The target was dihydroneopterin aldolase from Betaproteobacteria: MDIIFLKEFRIKTLIGIYPWERKIPQTIELNIEIALPSRQAGMSDRIEDALDYSQVVHRINAILDQQHFSLLEALTENIAQMILIEFDSPWVKISAAKLDVIPGVKQLGICIERSQS

The starting binder was a nanobody: QWQLVESGGGLVQAGGSLRLSCTASSFFIYNYYTGWYRQTAGNEREWVAFISPRGETYYADSVKGRFTISRDNAKNTVYLQMNSLKPEDTAVYYCATKVNKYRGVKIYWGQGTPVTVSS

Modelled complex:
């Protein structure tokens, strides 16, 4: 299974249930692995056969601009479903973490893995 | 395996009201333009109403002022409130979601819900 990856993708977004979290953006770090729908781009060397990962970044920014999440679980689920459906990916793995929110804990987050059925 | 499921259709007298619902099961409906088309026998599907990701609403001229589209994000559901129904509104109503894929646009359709408005 061939995978495109986005590592250490940091973005500021409103996230959490507390009143201050609804007003002050926090930096989260995303790590995303996306299965390619086929090997066609690697075999043909044609750009029209390639997954354009810049569009993945663009769509993530759009979702986080239009929707403010209370839970990291909901944020990651929304992004996972978007990738599966818009990019025809058979499989995606996403982690999302808040940075430095607990003394002695560098990252606190969730990791999910989803497939098309 | 329907991605969109409609409900709320039926038989109603002219001047009456119905509320259609469309629930998505495999994606978050508020990420996309979602709305309603309708079709009478022997004709092409015509658009009725749409709601954007930002919540902006759009209506065909034939239904403006009588129909209202709305969305409940927590229920992943789009509604069409149809008031002051006319016999001309008789059709099969289809929920549709427009998904901009990286290589084109795909429209996902529901199975359709029949609406009959008797005179």
């Amino acid at each position: 299974m061939d995978i495109i990856f986005l590592k250490e993708f940091r973005i500021k977004t409103l996230i959490g249930i507390y009143p201050w979290e609804r007003k002050i953006p926090q930096t989260i770090e995303l790590n995303i692995e996306i299965a390619l729908p086929s090997r066609q781009a690697g075999m043909s060397d044609r750009i029209e056969d390639a997954l354009d990962y810049s569009q993945v970044v663009h769509r993530i920014n759009a979702i986080l601009d239009q929707q403010h999440f209370s839970l990291l679980e909901a944020l990651t689920e929304n992004i996972a479903q978007m990738i599966l459906i818009e990019f025809d990916s058979p499989w995606v793995k996403i982690s999302a973490a808040k940075l430095d929110v607990i003394p002695g804990v560098k990252q606190l987050g969730i990791c999910i893995e989803r497939s098309q059925s | 395996q329907w991605q969109l499921v409609e409900s709320g259709g039926g038989l109603v007298q002219a001047g009456g009201s119905l509320r259609l619902s469309c629930t998505a099961s495999s994606f978050f409906i508020y990420n996309y333009y979602t709305g309603w088309y309708r079709q009478t026998a022997g004709n092409e599907r015509e658009w009725v109403a749409f709601i954007s990701p930002r919540g902006e609403t759009y209506y065909a001229d034939s239904v403006k002022g009588r129909f209202t589209i709305s969305r409940d994000n927590a229920k992943n559901t789009v509604y069409l409130q149809m008031n002051s129904l006319k016999p001309e509104d008789t059709a099969v109503y289809y929920c549709a979601t427009k998904v901009n894929k990286y290589r084109g646009v795909k429209i996902y359709w529901g199975q359709g819900t029949p609406v009959t408005v008797s005179s």

The site lay across two target helices and their adjoining loops, where hydrophobic Ile85 sat among polar and acidic side chains. The binder's CDR1 laid Phe27 on target Ile85 and Phe28 against Glu77, Asn78 and Gln81, while CDR3 reached toward target Glu86, Phe87 and Asp88. Residues are numbered sequentially along each chain, not by an antibody scheme. All structures and outcomes described here were computed, and none was verified by experiment.

The first variant, Y102I in CDR3, ranked level with the starting design, which remained the current lead. Tyr102 had rested against target Leu51 and Phe87. Isoleucine kept the Phe87 contact and the main-chain hydrogen bond to target Glu86 but gave up Leu51, and binder Arg103 lost its bond to the backbone of target Asp49. The ring and these outlying contacts appeared dispensable.

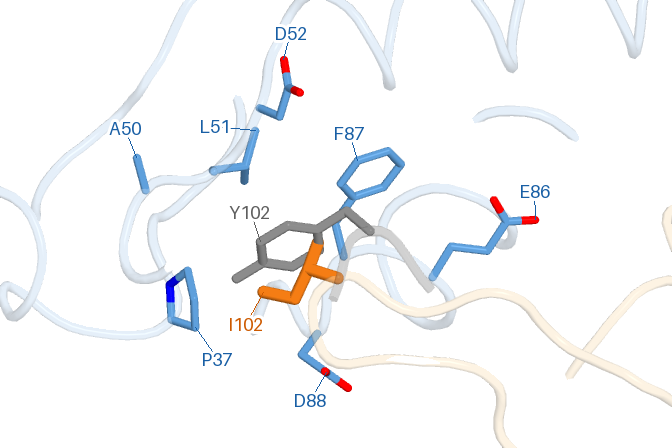
Y102I is shown near target Leu51, Glu86 and Phe87, with the old side chain gray, the new one orange and target residues blue. In every panel, a dashed line is a polar contact in that particular model; only those that persist from model to model count as bonds in the text.

With Y32H, in CDR1, the model judged the binder less likely to bind. Tyr32 had both leaned on target Glu86 and hydrogen-bonded to it, whereas the histidine variant could not be placed reliably. Histidine can also donate a hydrogen bond, but its shorter side chain may have been unable to do both jobs.

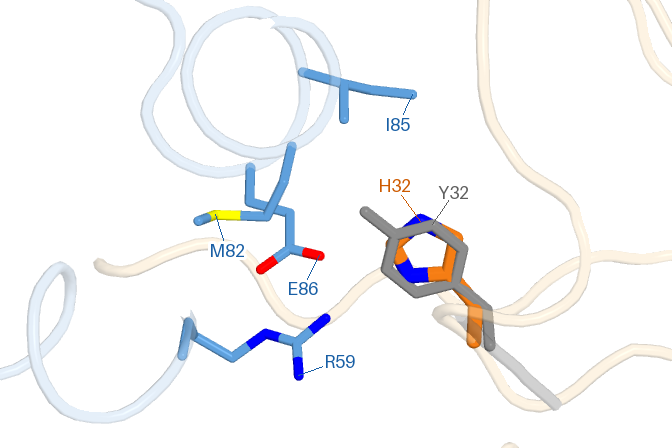
Y32H is shown with target Arg59, Met82, Ile85 and Glu86.

The neighboring mutation Y33F left the ranking essentially unchanged and was not kept. Neither residue made a consistent contact with the target, so removing the hydroxyl presumably took nothing from the interface.

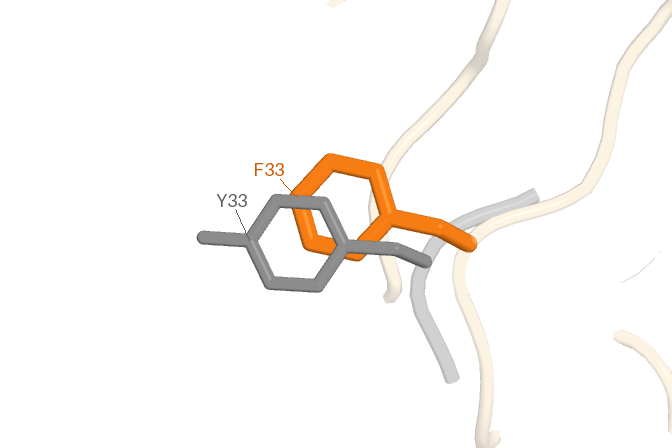
Y33F is shown with no target residue near enough to be drawn.

In CDR2, P53L gave a predicted loss. Pro53 had only grazed target Gln66, and the leucine variant found no dependable position on the target. So faint a contact did not explain the result, although proline restricts the backbone and may have helped to shape the loop.

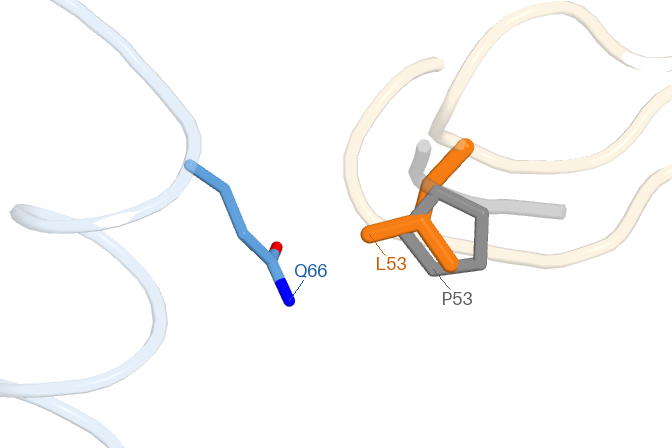
P53L is shown beside target Gln66.

S26G+R54Y produced a large predicted gain and became the current lead. In CDR1, residue 26 merely brushed target Gln81 as either serine or glycine. In CDR2, Arg54 had scarcely reached target Gln66, but Tyr54 lay against Asp65 and Gln66 and hydrogen-bonded to Asp65. Binder Pro53 also settled onto Gln66, and framework Trp2 met target Leu84 and Gln116. Tyrosine offers a flat ring tipped with a hydrogen-bond donor, a plausible match for this polar helix end, though the variant did not separate the two mutations.

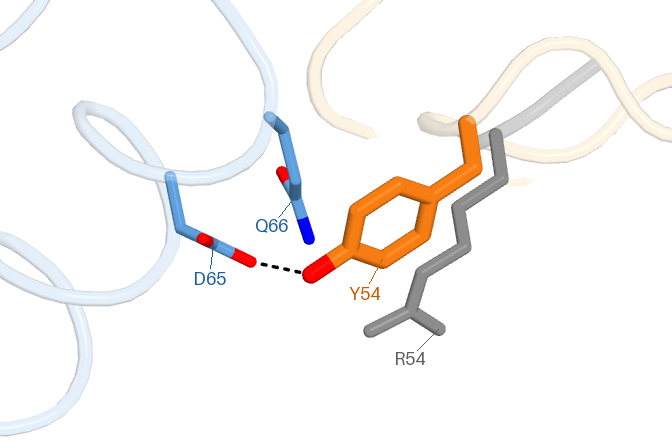
R54Y is shown with target Asp65 and Gln66.

Y54N, made on that new background, ranked far worse. Asparagine lost both the packing and the hydrogen bond at target Asp65 and only skimmed Gln66. The recently acquired contacts of binder Trp2 and Pro53 disappeared too, and added packing of binder Lys101 against target Asp88 did not compensate. This single mutation suggested that polarity alone was insufficient at position 54, and that the reach and surface of tyrosine helped seat the wider interface.

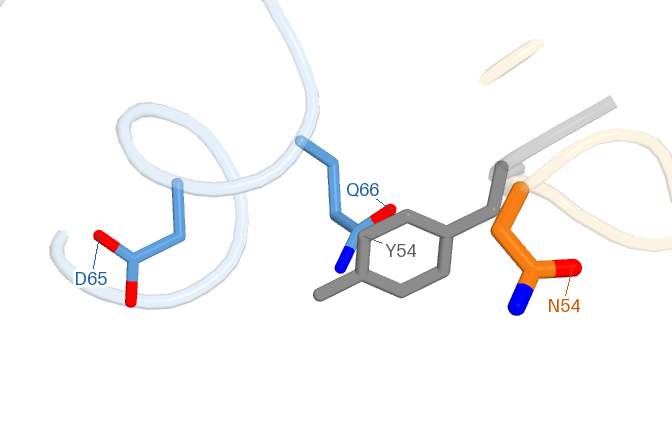
Y54N is shown next to target Asp65 and Gln66.

The triple variant G26S+Y30S+Y102P was more likely to bind, by the model, and all three mutations were carried forward. Restored Ser26 stayed at the margin of target Gln81. In CDR1, Tyr30 had lain against target Gln67 and hydrogen-bonded to Asn78; Ser30 bonded to Gln67 instead, and binder Asn31 gained a bond to the same residue. In CDR3, Pro102 surrendered the tyrosine's packing and its main-chain bond to target Glu86, leaving only light contacts. Binder Lys101 also drew away from Glu86, and Arg103 lost its bond to the backbone of target Asp49. The polar network around Gln67 may have outweighed these losses, but no single mutation could be credited.

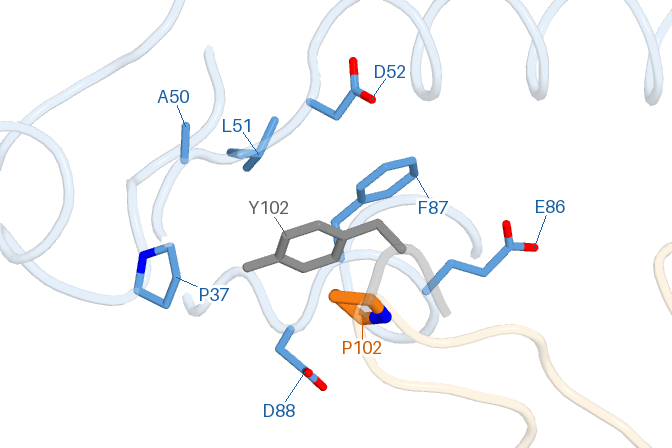
Y102P is shown among target Leu51, Glu86, Phe87 and Asp88.

S30G ranked worse than the current lead. Without a hydroxyl, residue 30 lost its hydrogen bond to target Gln67 and hardly met that residue at all. This supported a role for the serine's bond, although the extra flexibility of glycine could also have contributed.

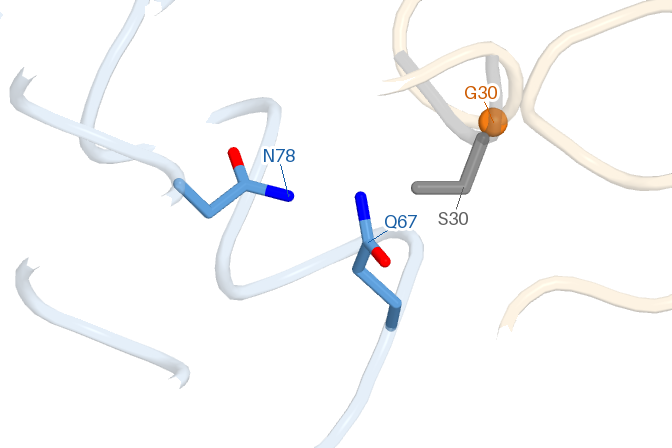
S30G is shown near target Gln67 and Asn78.

Combining S30G+Y54K+P102Y resulted in a predicted loss. Gly30 again lacked the bond to target Gln67, and Lys54 retained contact with Gln66 but did not engage Asp65, despite its complementary charge. Binder Trp2 left target Gln116, and Pro53 left Gln66. Meanwhile, binder Tyr102 rested on target Phe87, Lys101 on Glu86 and Arg103 on Asp49. The added CDR3 contacts apparently could not repay what was lost elsewhere.

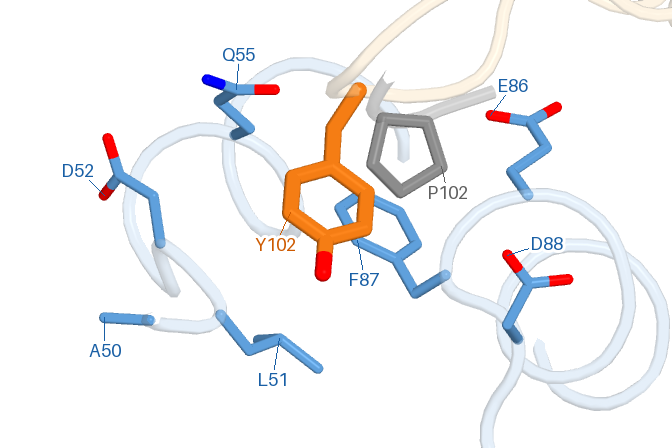
P102Y is shown with target Leu51, Glu86, Phe87 and Asp88.

For N31D, in CDR1, the outcome was a large predicted loss. Asn31 had sat against target Ile63 while hydrogen-bonding to Gln67 and Asn78, and the aspartate variant yielded no trustworthy arrangement of the complex. Aspartate has nearly the same shape, but it replaces a hydrogen-bond donor with an acceptor and adds a negative charge. That charge was probably costly beside a hydrophobic side chain on an already acidic surface.

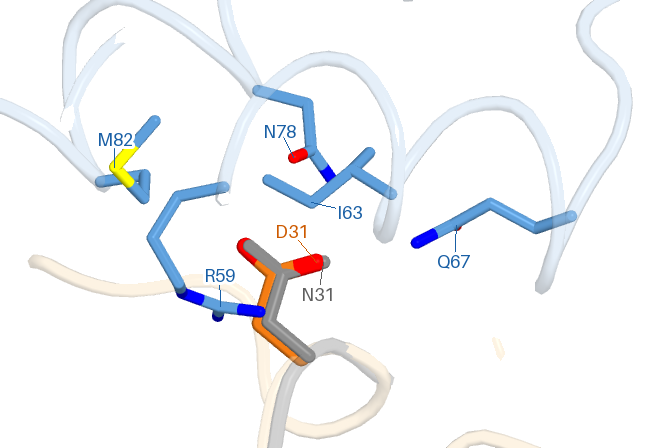
N31D, laid onto the earlier design's pose, is shown with target Arg59, Ile63, Gln67, Asn78 and Met82.

The model rated S26L+N31Y+Y54Q far less likely to bind. Before mutation, Ser26 had been peripheral, whereas Asn31 had bonded to target Gln67 and Asn78, and Tyr54 to Asp65. The variant's placement was too uncertain for new contacts to be read. Tyrosine may have crowded the space occupied by Asn31, and glutamine lacked the ring of Tyr54, but their separate effects remained unknown.

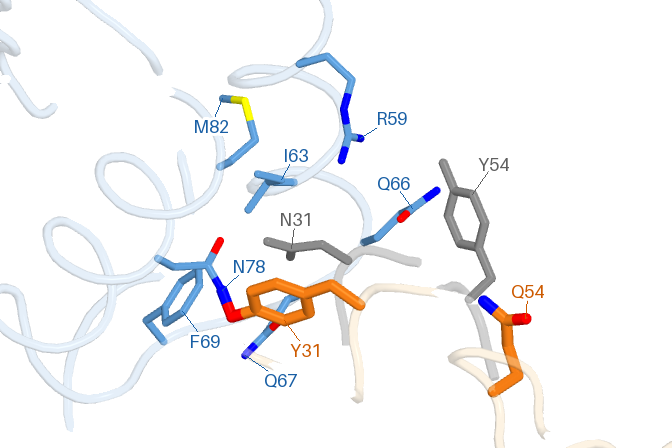
N31Y+Y54Q is shown with target Ile63, Gln66, Gln67 and Asn78.

Y108F, in CDR3, ranked better and became the current lead. Both rings lay against target Ile85, so the contacts did not account for the difference. One possible reason was that a plain phenyl ring suited this hydrophobic neighbor, having no hydroxyl in need of water or a bonding partner.

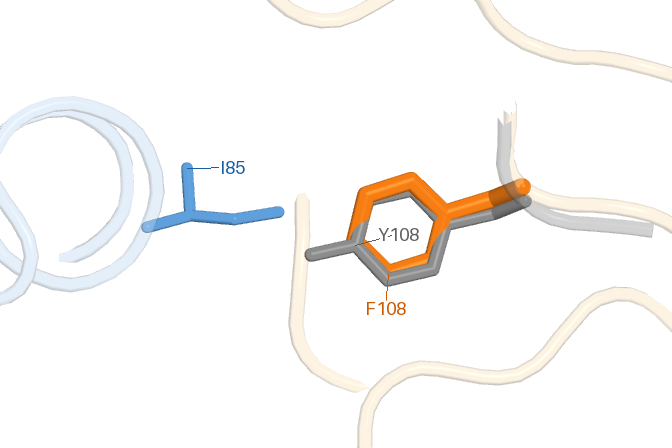
Y108F is shown beside target Ile85.

P53D+Y54K+V99I lowered the predicted likelihood of binding. Asp53 lost the proline's contact with target Gln66, while Lys54 kept Gln66 but let go of Asp65. In CDR3, residue 99, which by then rested on target Ile85, did so as either valine or isoleucine. The visible damage was therefore in CDR2, though a cost from the larger Ile99 could not be excluded.

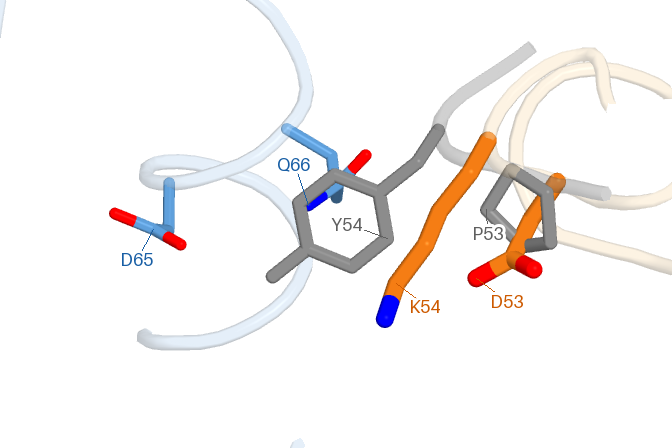
P53D+Y54K is shown with target Asp65 and Gln66.

The CDR3 mutation K101Y ranked far worse. Lys101 had donated a hydrogen bond to the backbone of target Ile85 and formed a salt bridge with Asp88. Tyrosine did neither, making only glancing contact with Ile85 and Glu86, and binder Trp2 lost target Gln116. A flexible chain ending in a positive charge seemed well suited to serving a backbone carbonyl and a carboxylate together.

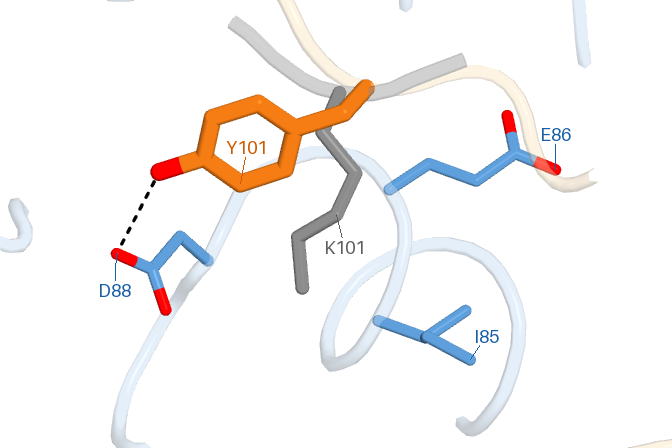
K101Y is shown near target Ile85, Glu86 and Asp88.

One position earlier, N100W brought a large predicted loss. Asn100 had lightly touched target Glu86, whereas tryptophan lay against target Arg59. The contacts alone offered no explanation; the bulky ring may have disturbed the loop that presented Lys101. An additional contact was evidently no guarantee of a better ranking.

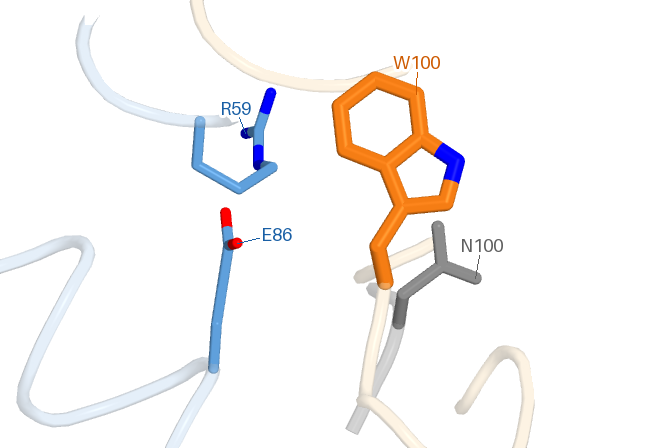
N100W is shown with target Arg59 and Glu86.

With Y54G+N100P+K101E, binding became far less likely in the model, which could not settle on a placement. Glycine removed the side chain that had engaged target Asp65 and Gln66, proline constrained the CDR3 backbone, and glutamate put a negative charge where lysine had paired with target Asp88. Charge repulsion was a reasonable suspect, but any of the three could have contributed.

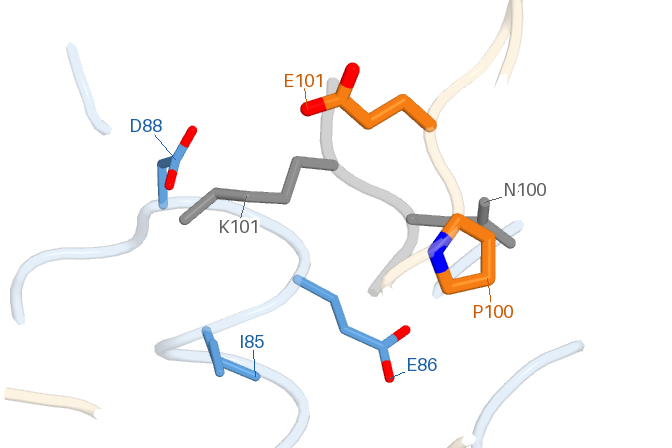
N100P+K101E, laid onto the earlier design's pose, is shown with target Ile85, Glu86 and Asp88.

S26G+Y54E+F108Y ranked far worse than the current lead. Residue 26 still brushed target Gln81, and residue 108 still met Ile85, although an earlier favorable mutation had been undone. Glu54 lost target Asp65 and only grazed Gln66, perhaps repelled by the aspartate. Binder Pro53 also parted from Gln66, and Trp2 from target Ile85 and Gln116, a pattern resembling that of Y54N.

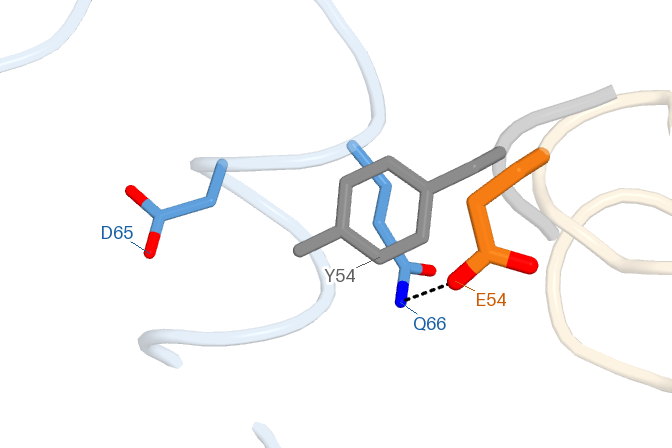
Y54E is shown beside target Asp65 and Gln66.

The best design overall was the lead established by Y108F, which differed from the start by Y30S+R54Y+Y102P+Y108F. It ranked far better than the starting design, and its interface was predicted with confidence.

Its sequence was: QWQLVESGGGLVQAGGSLRLSCTASSFFISNYYTGWYRQTAGNEREWVAFISPYGETYYADSVKGRFTISRDNAKNTVYLQMNSLKPEDTAVYYCATKVNKPRGVKIFWGQGTPVTVSS

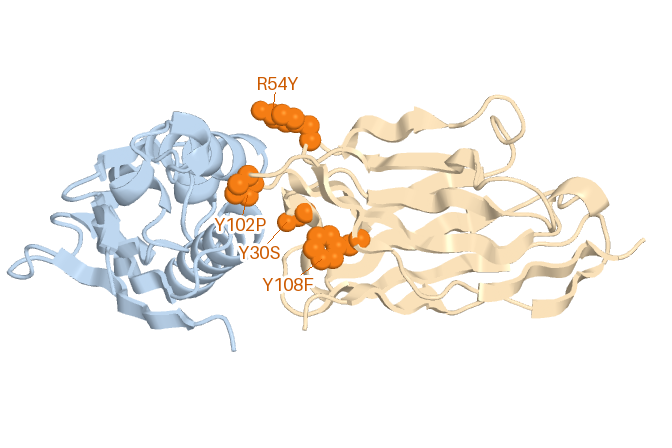
The whole final complex is shown with the target pale blue, the binder pale orange and the side chains that differ from the start as orange spheres.

Taken together, the predictions favored a binder that surrounded target Ile85 with hydrophobic side chains and met the nearby polar groups with well-matched partners. Binder Trp2, Phe27, Val99 and Phe108 formed that cluster, with phenylalanine preferred to tyrosine at 108, while Phe28 covered target Glu77, Asn78 and Gln81. The roles of Trp2, Phe27 and Phe28 rested on modelled contacts alone. In CDR1, the favored residues were a small hydroxyl-bearing serine at 30 for target Gln67, a neutral asparagine at 31 for Gln67 and Asn78, and tyrosine at 32 for Glu86. CDR2 ranked best with proline at 53 and tyrosine at 54 against target Asp65 and Gln66, and CDR3 with lysine at 101 for target Asp88 and the Ile85 backbone.

Binder positions 33 and 102 tolerated some change. The predictions disfavored acidic replacements, most clearly at 31 and, with less certainty because other mutations accompanied them, at 53, 54 and 101. They also argued against a bulky ring at 100 and against giving up the side-chain hydrogen bonds at 30, 31, 32, 54 or 101.